Designing a minibinder against a DUF3060 protein

The target is a DUF3060 domain-containing protein from Sphingomonadales, possibly just one domain of it: MRLIRRVTVMAVAAVGLASLSAYAQDSFQGAGQNSQLDCAGKSAEIVGADNDLVITGACQRLEIQGASNRIRVDMAKNGIIEVTGASNTIHWTTPDGSRPRLRVTGAANRISGKAR

The starting design was a helical binder of 94 residues: DNVVDKEQLLKFQRRLAQILKEIAEEIGDKELKELAKKFEELAKKEDLSEEAVEVTKKIIERLRKVSEDKDVKSFIKLLEAFIEILKMYIEQNQ

The predicted pose of the binder on its target:
């Protein structure tokens, strides 16, 4: 049963009009998934638990509502990471190693990073 | 700092209400559907009180009884995180 594996906006990229949806924020909702997402220089929203995600595309904003996720994310310079949840591990990279702005609500979240 | 951001917590509550509604429909359990409806009502009212804690605990208990699905077990972790943050919020505003 794939109850939490709902609607990934990035999966809509299957059609020519998918180029228009490239301006929409990407969103991912999943449980226990190994996936790769592309911010396309914009934003990603992650909802779920026990996911292992690689997020590319120099994200300006990453929002996580989750538990026990492991996330590797390519962030734009001066980007923002927002986390609501518990026990998420987020490893960010930026072009120069500069730290994204952080808004974190919850417990036992670990956020660290380095230069690309 | 352990300051709970109310806006982040309310957004989490609304997202959990959406997911729980879907889970309840797919499982088909009557009690779980009633609990999901109550959780949705609390989210709409932006209710972050002990009632929200208690309803969430009942949902976790029911989910464990009616499902052994691995994805449902993962969703329970989200609900447990919500309870943890909600308790922090309640303590913050006493």
């Amino acid at each position: 049963m794939r109850l939490i594996r709902r609607v990934t906006v990035m999966a809509v990229a299957a059609v020519g009009l998918a180029s228009l949806s490239a301006y929409a924020q990407d969103s991912f909702q999943g449980a226990g998934q190994n996936s790769q997402l592309d911010c396309a220089g914009k934003s990603a929203e992650i909802v779920g638990a026990d996911n292992d995600l690689v997020i590319t595309g120099a994200c300006q904003r990453l929002e996580i509502q989750g538990a026990s996720n492991r996330i590797r994310v390519d962030m734009a310079k001066n980007g923002i990471i927002e986390v609501t949840g518990a026990s998420n591990t987020i490893h960010w990279t930026t072009p120069d190693g500069s730290r994204p702005r952080l808004r974190v609500t919850g417990a036992a979240n670990r956020i660290s990073g380095k230069a690309r | 700092d352990n300051v709970v951001d109310k806006e982040q917590l309310l957004k989490f509550q609304r997202r959990l209400a959406q997911i729980l509604k879907e889970i309840a429909e797919e499982i088909g359990d009557k009690e779980l559907k009633e609990l999901a409806k109550k959780f949705e009502e609390l989210a709409k009212k932006e209710d972050l009180s002990e009632e929200a804690v208690e309803v969430t605990k009942k949902i976790i208990e029911r989910l464990r009884k009616v499902s052994e699905d691995k994805d449902v077990k993962s969703f329970i972790k989200l609900l447990e995180a919500f309870i943890e943050i909600l308790k922090m919020y309640i303590e913050q505003n006493q």

The site was mainly a surface of strands, running from the target's Q29 and A31, through E45 to A49, E63 to A67 and E82 to A86, to R103 through A107. Loop residues D50 and S68 and the target's N-terminal tail bordered it. The binder faced this surface with helices 1 and 4 and adjoining loops. All structures and binding effects described here were computed, and none was measured in the laboratory. Each step was made on the current lead, initially the starting design, and compared with it.

Step 1. Q8->A was predicted to be deleterious. In helix 1, the binder's Q8 had rested against the target's T84 and hydrogen-bonded to T105 and the backbone of R103. Alanine has neither the reach nor the polar groups for this, and only grazed T84. The binder's V4 and D5 also lost their contacts with the target's T105, suggesting that the long side chain had helped seat the neighbouring loop.

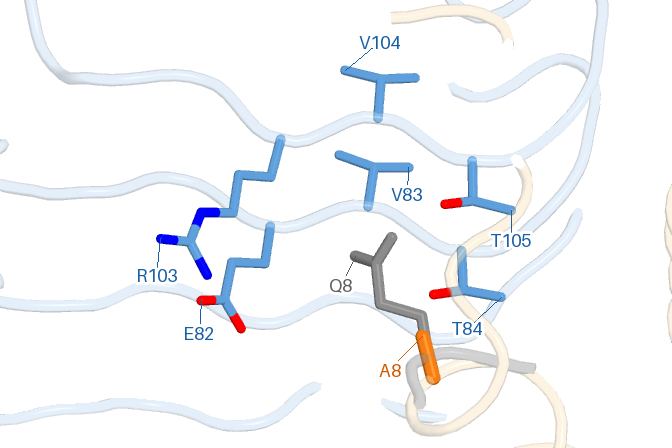
Q8->A beside the target's T84, R103 and T105, with the old side chain in gray, the new one in orange and target residues in blue. In every panel, a dashed line is a polar contact in that particular model; a bond that most other predictions lack is treated as absent in the text.

Step 2. Q8->A + K77->Y was expected to be a much weaker binder. K77, in helix 4, had lain against the target's D50 and formed a salt bridge that tyrosine cannot make. The variant could not be placed reliably on the target, so its contacts were unknown. Since Q8->A alone had cost less, the tyrosine probably added to the damage.

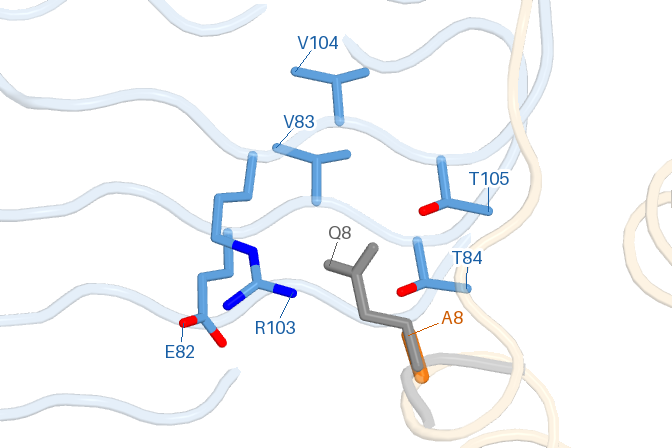
Q8->A with the target's E82 to T84 and R103 to T105.

Step 3. E22->D was predicted to be neutral. The binder's E22, in helix 1, had formed a salt bridge with R6 in the target's tail. Aspartate kept the charge but, being one carbon shorter, made no lasting contact. That bridge apparently contributed little, and the starting design remained the current lead.

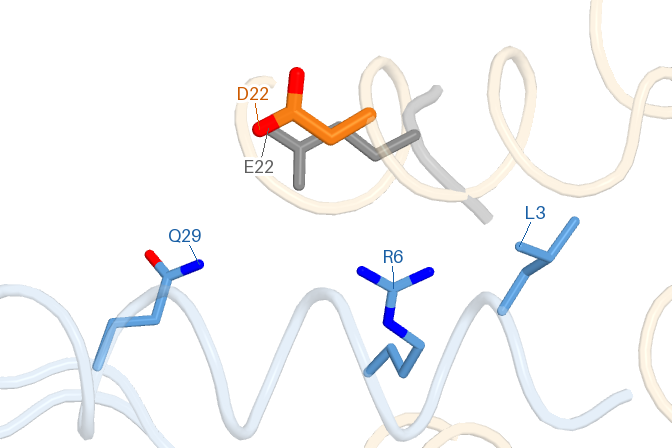
E22->D near the target's L3, R6 and Q29.

Step 4. With L78->M, predicted binding was stronger, and the variant became the current lead. Both side chains lay in helix 4 over the target's G48, A49 and G66, where tiny residues leave the backbone exposed. The binder's A81 gained a contact with the target's A86. Unbranched, flexible methionine may have fitted this flat patch better and let the helix settle, though its own partners were unchanged.

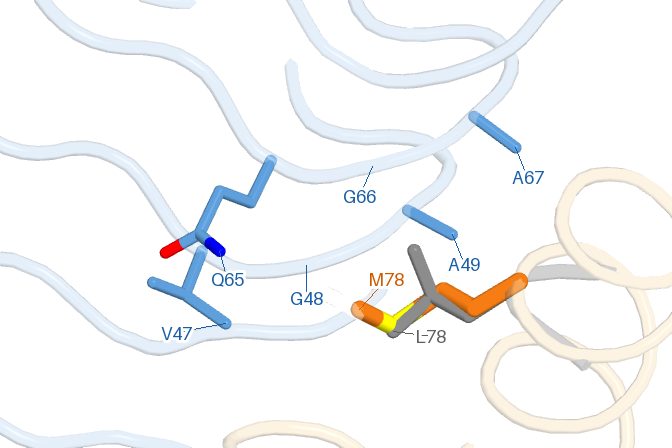
L78->M over the target's G48, A49 and G66.

Step 5. I19->G + I85->L ranked far lower. Glycine removed helix 1's contact with the target's Q29, and it also tends to destabilize helices. In helix 4, leucine kept isoleucine's contacts with the target's T105 and G106 but lost T84 and G85. The binder shifted on the site, giving up the backbone hydrogen bond from D5 to the target's T105 and K11's packing against the target's E63. Either swap could have been responsible.

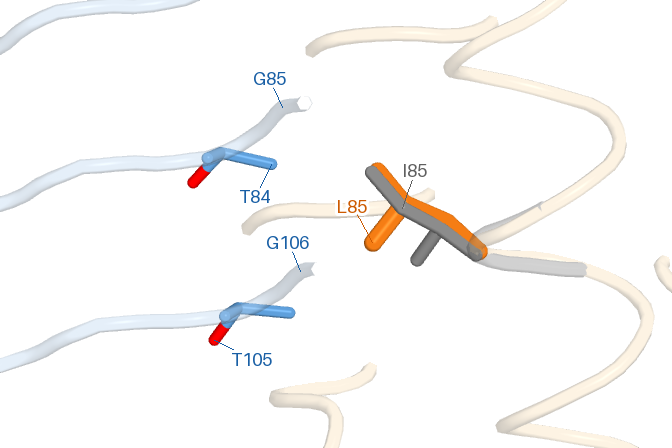
I85->L with the target's T84, G85, T105 and G106, the old binder superimposed on the new pose.

Step 6. K77->P was predicted to bind more weakly. The salt bridge to the target's D50 disappeared, and proline merely brushed A67. The binder's S74 also lost its hydrogen bond to D50, and its D71 came away from the target's A31. Proline lacks the amide hydrogen a helix needs, so distortion of helix 4 may have compounded the lost charge.

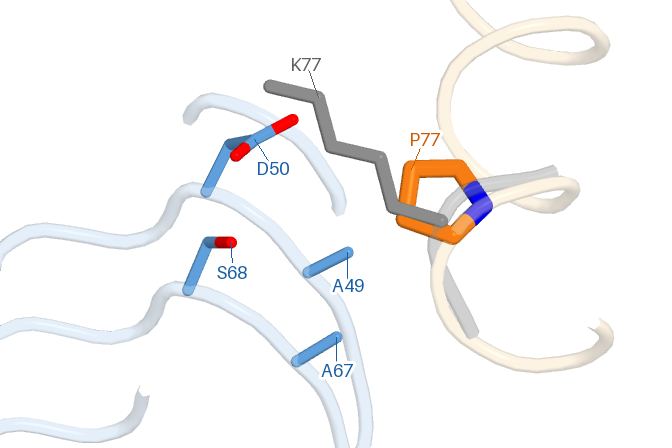
K77->P near the target's D50 and A67.

Step 7. M78->R + M88->Y was predicted to be strongly deleterious. Arginine still covered the target's G48, A49 and G66, but brought a charge to a patch with no acidic side chain of its own. Farther along helix 4, tyrosine lost the contact M88 had made with the target's G106. Burying that charge was plausibly costly, although the two effects could not be separated.

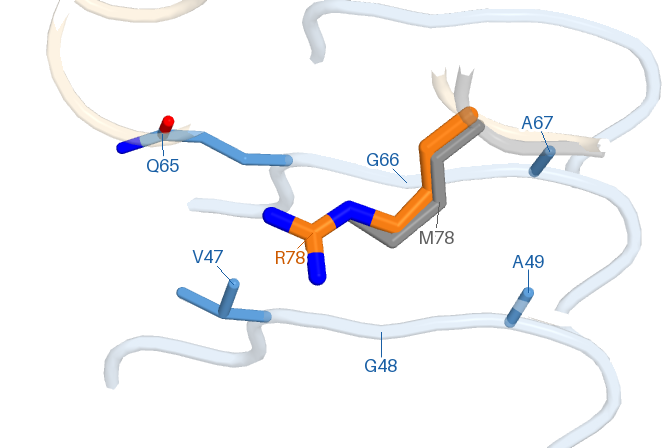
M78->R over the target's G48, A49 and G66.

Step 8. For Q8->Y + K77->Y, predicted binding was much weaker. Tyrosine at position 8 hydrogen-bonded to the target's E82 and leaned on E82 and R103, abandoning glutamine's contacts with V83, T84 and T105. The binder's D5 lost its backbone bond to T105 too. Tyrosine at 77 only skimmed the target's A49 and A67, leaving no bridge to D50. The rigid rings seemed poor substitutes for flexible chains, but their shares of the loss were unclear.

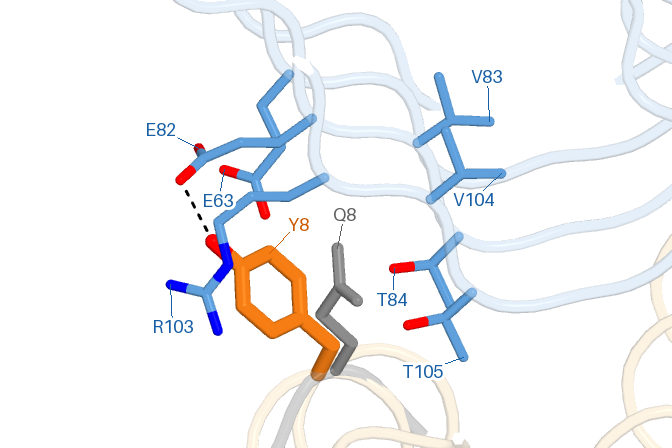
Q8->Y among the target's E82, T84, R103 and T105.

Step 9. F12->R was expected to be a far weaker binder. The binder's F12, in helix 1, had lain across the target's Q65 and T84, near the middle of the site. No dependable binding pose emerged for the variant. A flat hydrophobic ring can shield such uncharged side chains from water, whereas arginine probably paid heavily for being buried there.

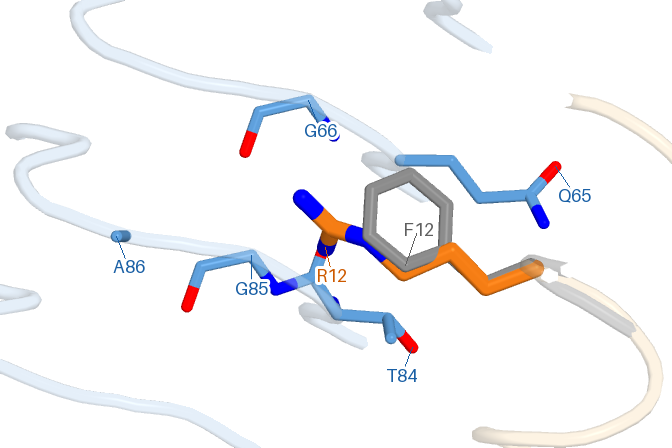
F12->R near the target's Q65 and T84, with the variant superimposed on the earlier design's pose.

Step 10. I19->N ranked lower. The binder's isoleucine had packed against the target's Q29, while asparagine made only glancing contact with Q29 and V47 and formed no steady hydrogen bond in return. Position 19 thus seemed to need nonpolar bulk, which glycine had also lacked in step 5.

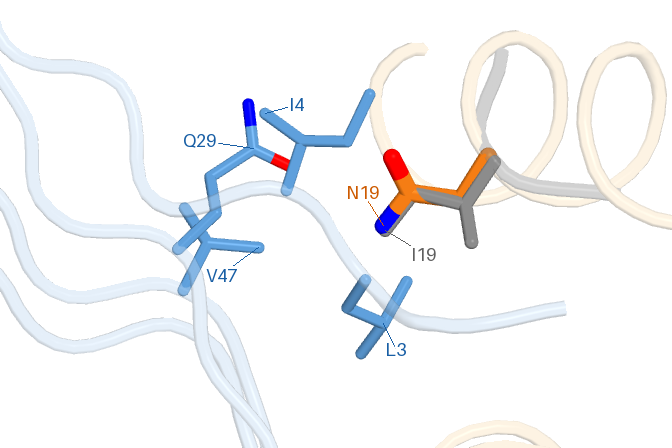
I19->N beside the target's Q29 and V47.

Step 11. Q8->M + D71->Y was predicted to bind more tightly and became the current lead. Methionine gave up glutamine's hydrogen bonds but lay along the target's E82, V83, R103 and T105, presumably using their nonpolar portions. Near the start of helix 4, D71 had touched only the target's A31. Tyrosine kept that contact, reached I4 and hydrogen-bonded to Q29. Both swaps offered plausible gains, and neither was tested alone.

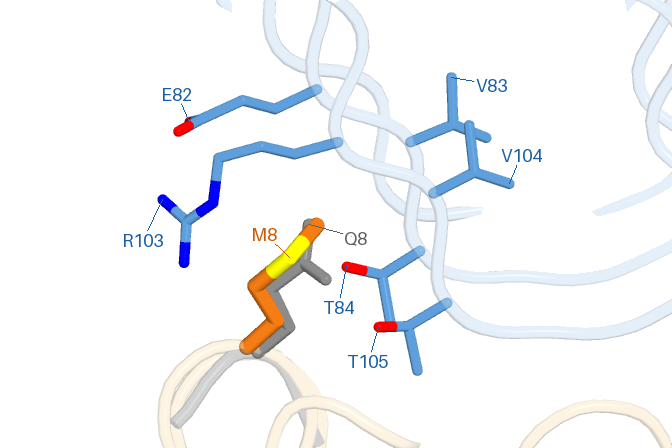
Q8->M against the target's E82, V83, R103 and T105.

Step 12. D5->F + E22->Q was predicted to be highly deleterious. In the binder's N-terminal loop, D5 had made a salt bridge with the target's R103 and a backbone hydrogen bond to T105. Phenylalanine lost both and simply rested on T105, displacing the contact from the binder's V4. E22, which now lay against the target's L3, gave way to a glutamine that scarcely reached R6 and Q29. Given the tolerance seen in step 3, position 5 was the likelier cause.

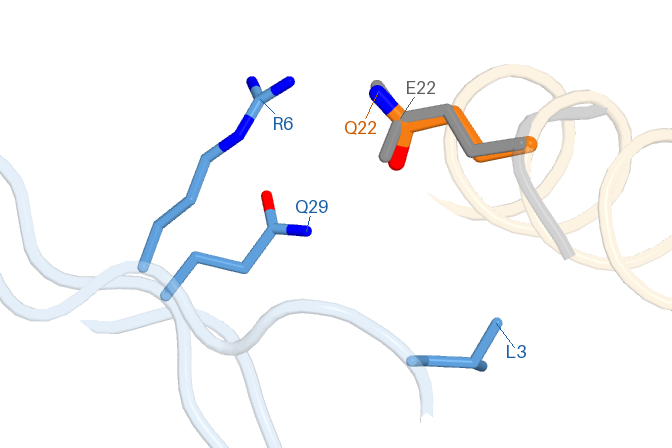
E22->Q near the target's L3, R6 and Q29.

Step 13. With D5->L, predicted binding was far weaker. Leucine made neither of aspartate's polar interactions and only grazed the target's V104 and T105. The disturbance spread along the binder: V4 moved from the target's T105 to R103, M8 lost the target's V83, and K11 lost its backbone hydrogen bond to the target's Q65. This single swap suggested that the aspartate anchored that whole end of the interface.

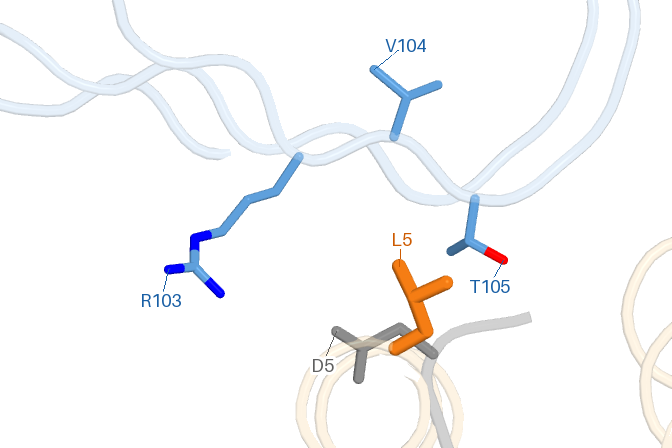
D5->L beside the target's R103, V104 and T105.

Step 14. E22->L + K77->I ranked much lower. Leucine at 22 lost touch with the target's L3, and isoleucine at 77 traded the D50 salt bridge for packing on the target's A49. Helix 4 loosened elsewhere, as Y71, S74 and A81 lost the target's I4, A49 and G85, respectively. The pair left the cause uncertain, but every replacement of K77 had now come with a predicted loss.

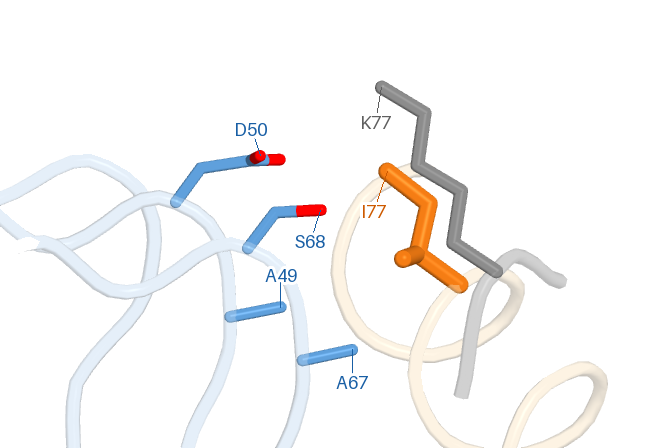
K77->I near the target's A49 and D50.

Step 15. E26->I left predicted binding about the same, and the current lead was kept. Late in helix 1, the glutamate had rested against the target's L3, while isoleucine only brushed M1 and L3. The more hydrophobic side chain gained no better grip, perhaps because this end of the tail was exposed and mobile.

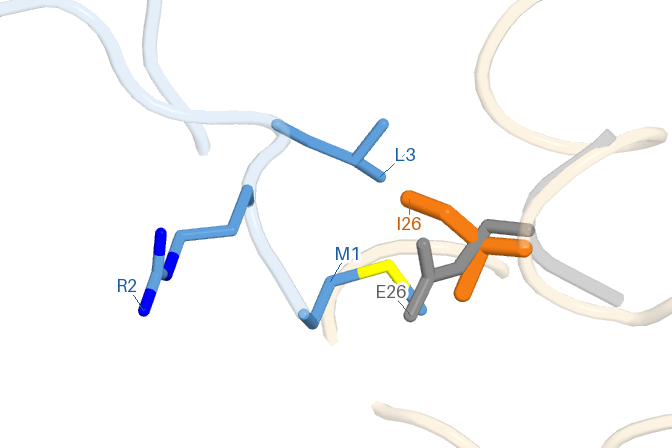
E26->I near the target's M1 and L3.

Step 16. Q13->F + Y71->E was predicted to be neutral and was not carried forward. Position 13 of helix 1 had no sustained target contact with either side chain. Glutamate at 71 kept the target's A31 but lost I4 and Q29, and the binder's E84 left the target's A107. Tyrosine's extra contacts therefore looked dispensable. That hinted that M8 had mattered more in step 11, unless F13 compensated indirectly here.

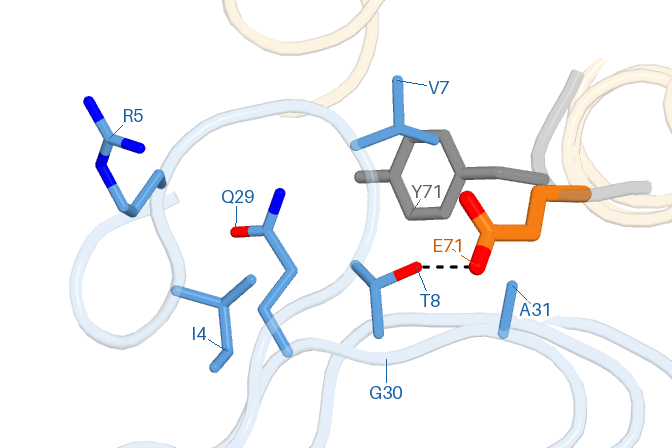
Y71->E near the target's I4, Q29 and A31.

Step 17. M78->Q + I85->L was expected to be a much weaker binder. Glutamine still covered the target's G48 and G66 and added a hydrogen bond to the G48 backbone. Leucine matched isoleucine's contacts with the target's G85, T105 and G106. Only the backbone bond from the binder's K11 to the target's Q65 vanished, so the contacts hardly explained so large a loss. Stripping water from the amide, or leucine's different branching, may have contributed.

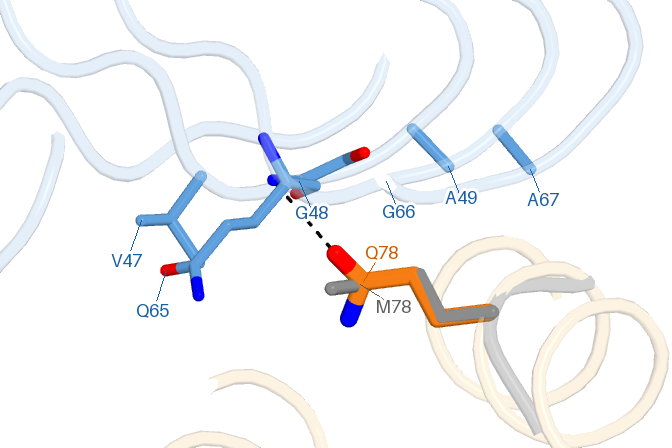
M78->Q over the target's G48 and G66.

Step 18. K11->R + I23->L ranked about the same, leaving the current lead in place. In helix 1, arginine kept lysine's salt bridge to the target's E63 and backbone bond to Q65. It added a bridge to E82 but approached the target's positive R61 and R103, which may have cancelled the gain. The binder's I23 had no stable contact by then, and leucine only skimmed the target's M1.

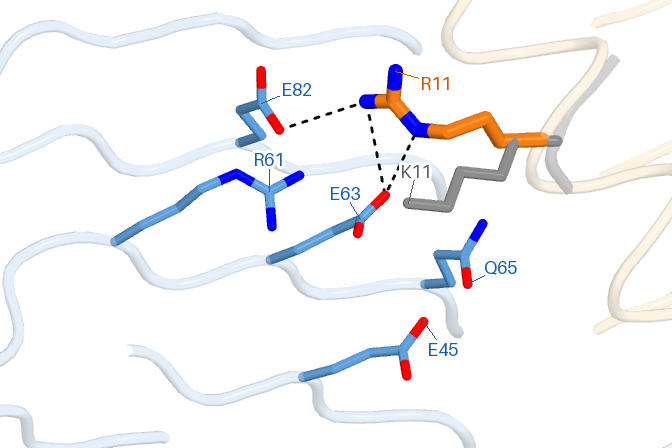
K11->R among the target's R61, E63, Q65 and E82.

The best design came from step 11 and carried Q8->M + D71->Y + L78->M. It had a confidently modelled interface and was predicted to bind far more tightly than the start.

Final design: DNVVDKEMLLKFQRRLAQILKEIAEEIGDKELKELAKKFEELAKKEDLSEEAVEVTKKIIERLRKVSEDKYVKSFIKMLEAFIEILKMYIEQNQ

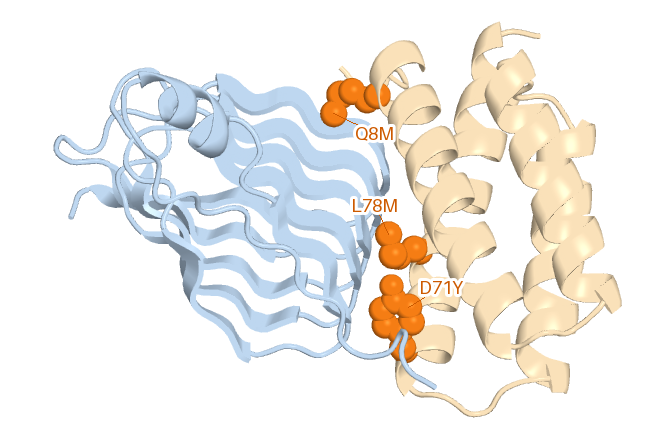
The whole final complex, with the target in pale blue, the binder in pale orange and side chains that differ from the start as orange spheres.

For this target, the predictions favored nonpolar side chains laid across the strands. On the binder, that meant an aromatic F12 over the target's Q65 and T84, a bulky I19 against Q29, and a flexible M78 over G48 and G66. Position 8 favored a long, flexible chain along the target's strands, with methionine in the best design. Isoleucine remained the safer choice at binder position 85, although leucine was only tried alongside other swaps.

Charge pairs held the margins: the binder's acidic D5 with the target's R103, and its basic K77 with the target's D50. Binder position 11 accepted lysine or arginine opposite the target's E63, while positions 22, 26 and 71, near the target's tail, appeared more forgiving. The predictions argued against hydrophobic replacements for D5 or K77, proline within helix 4, shortening position 8, and charged or polar groups at 12, 19 and probably 78, even where they offered a new hydrogen bond.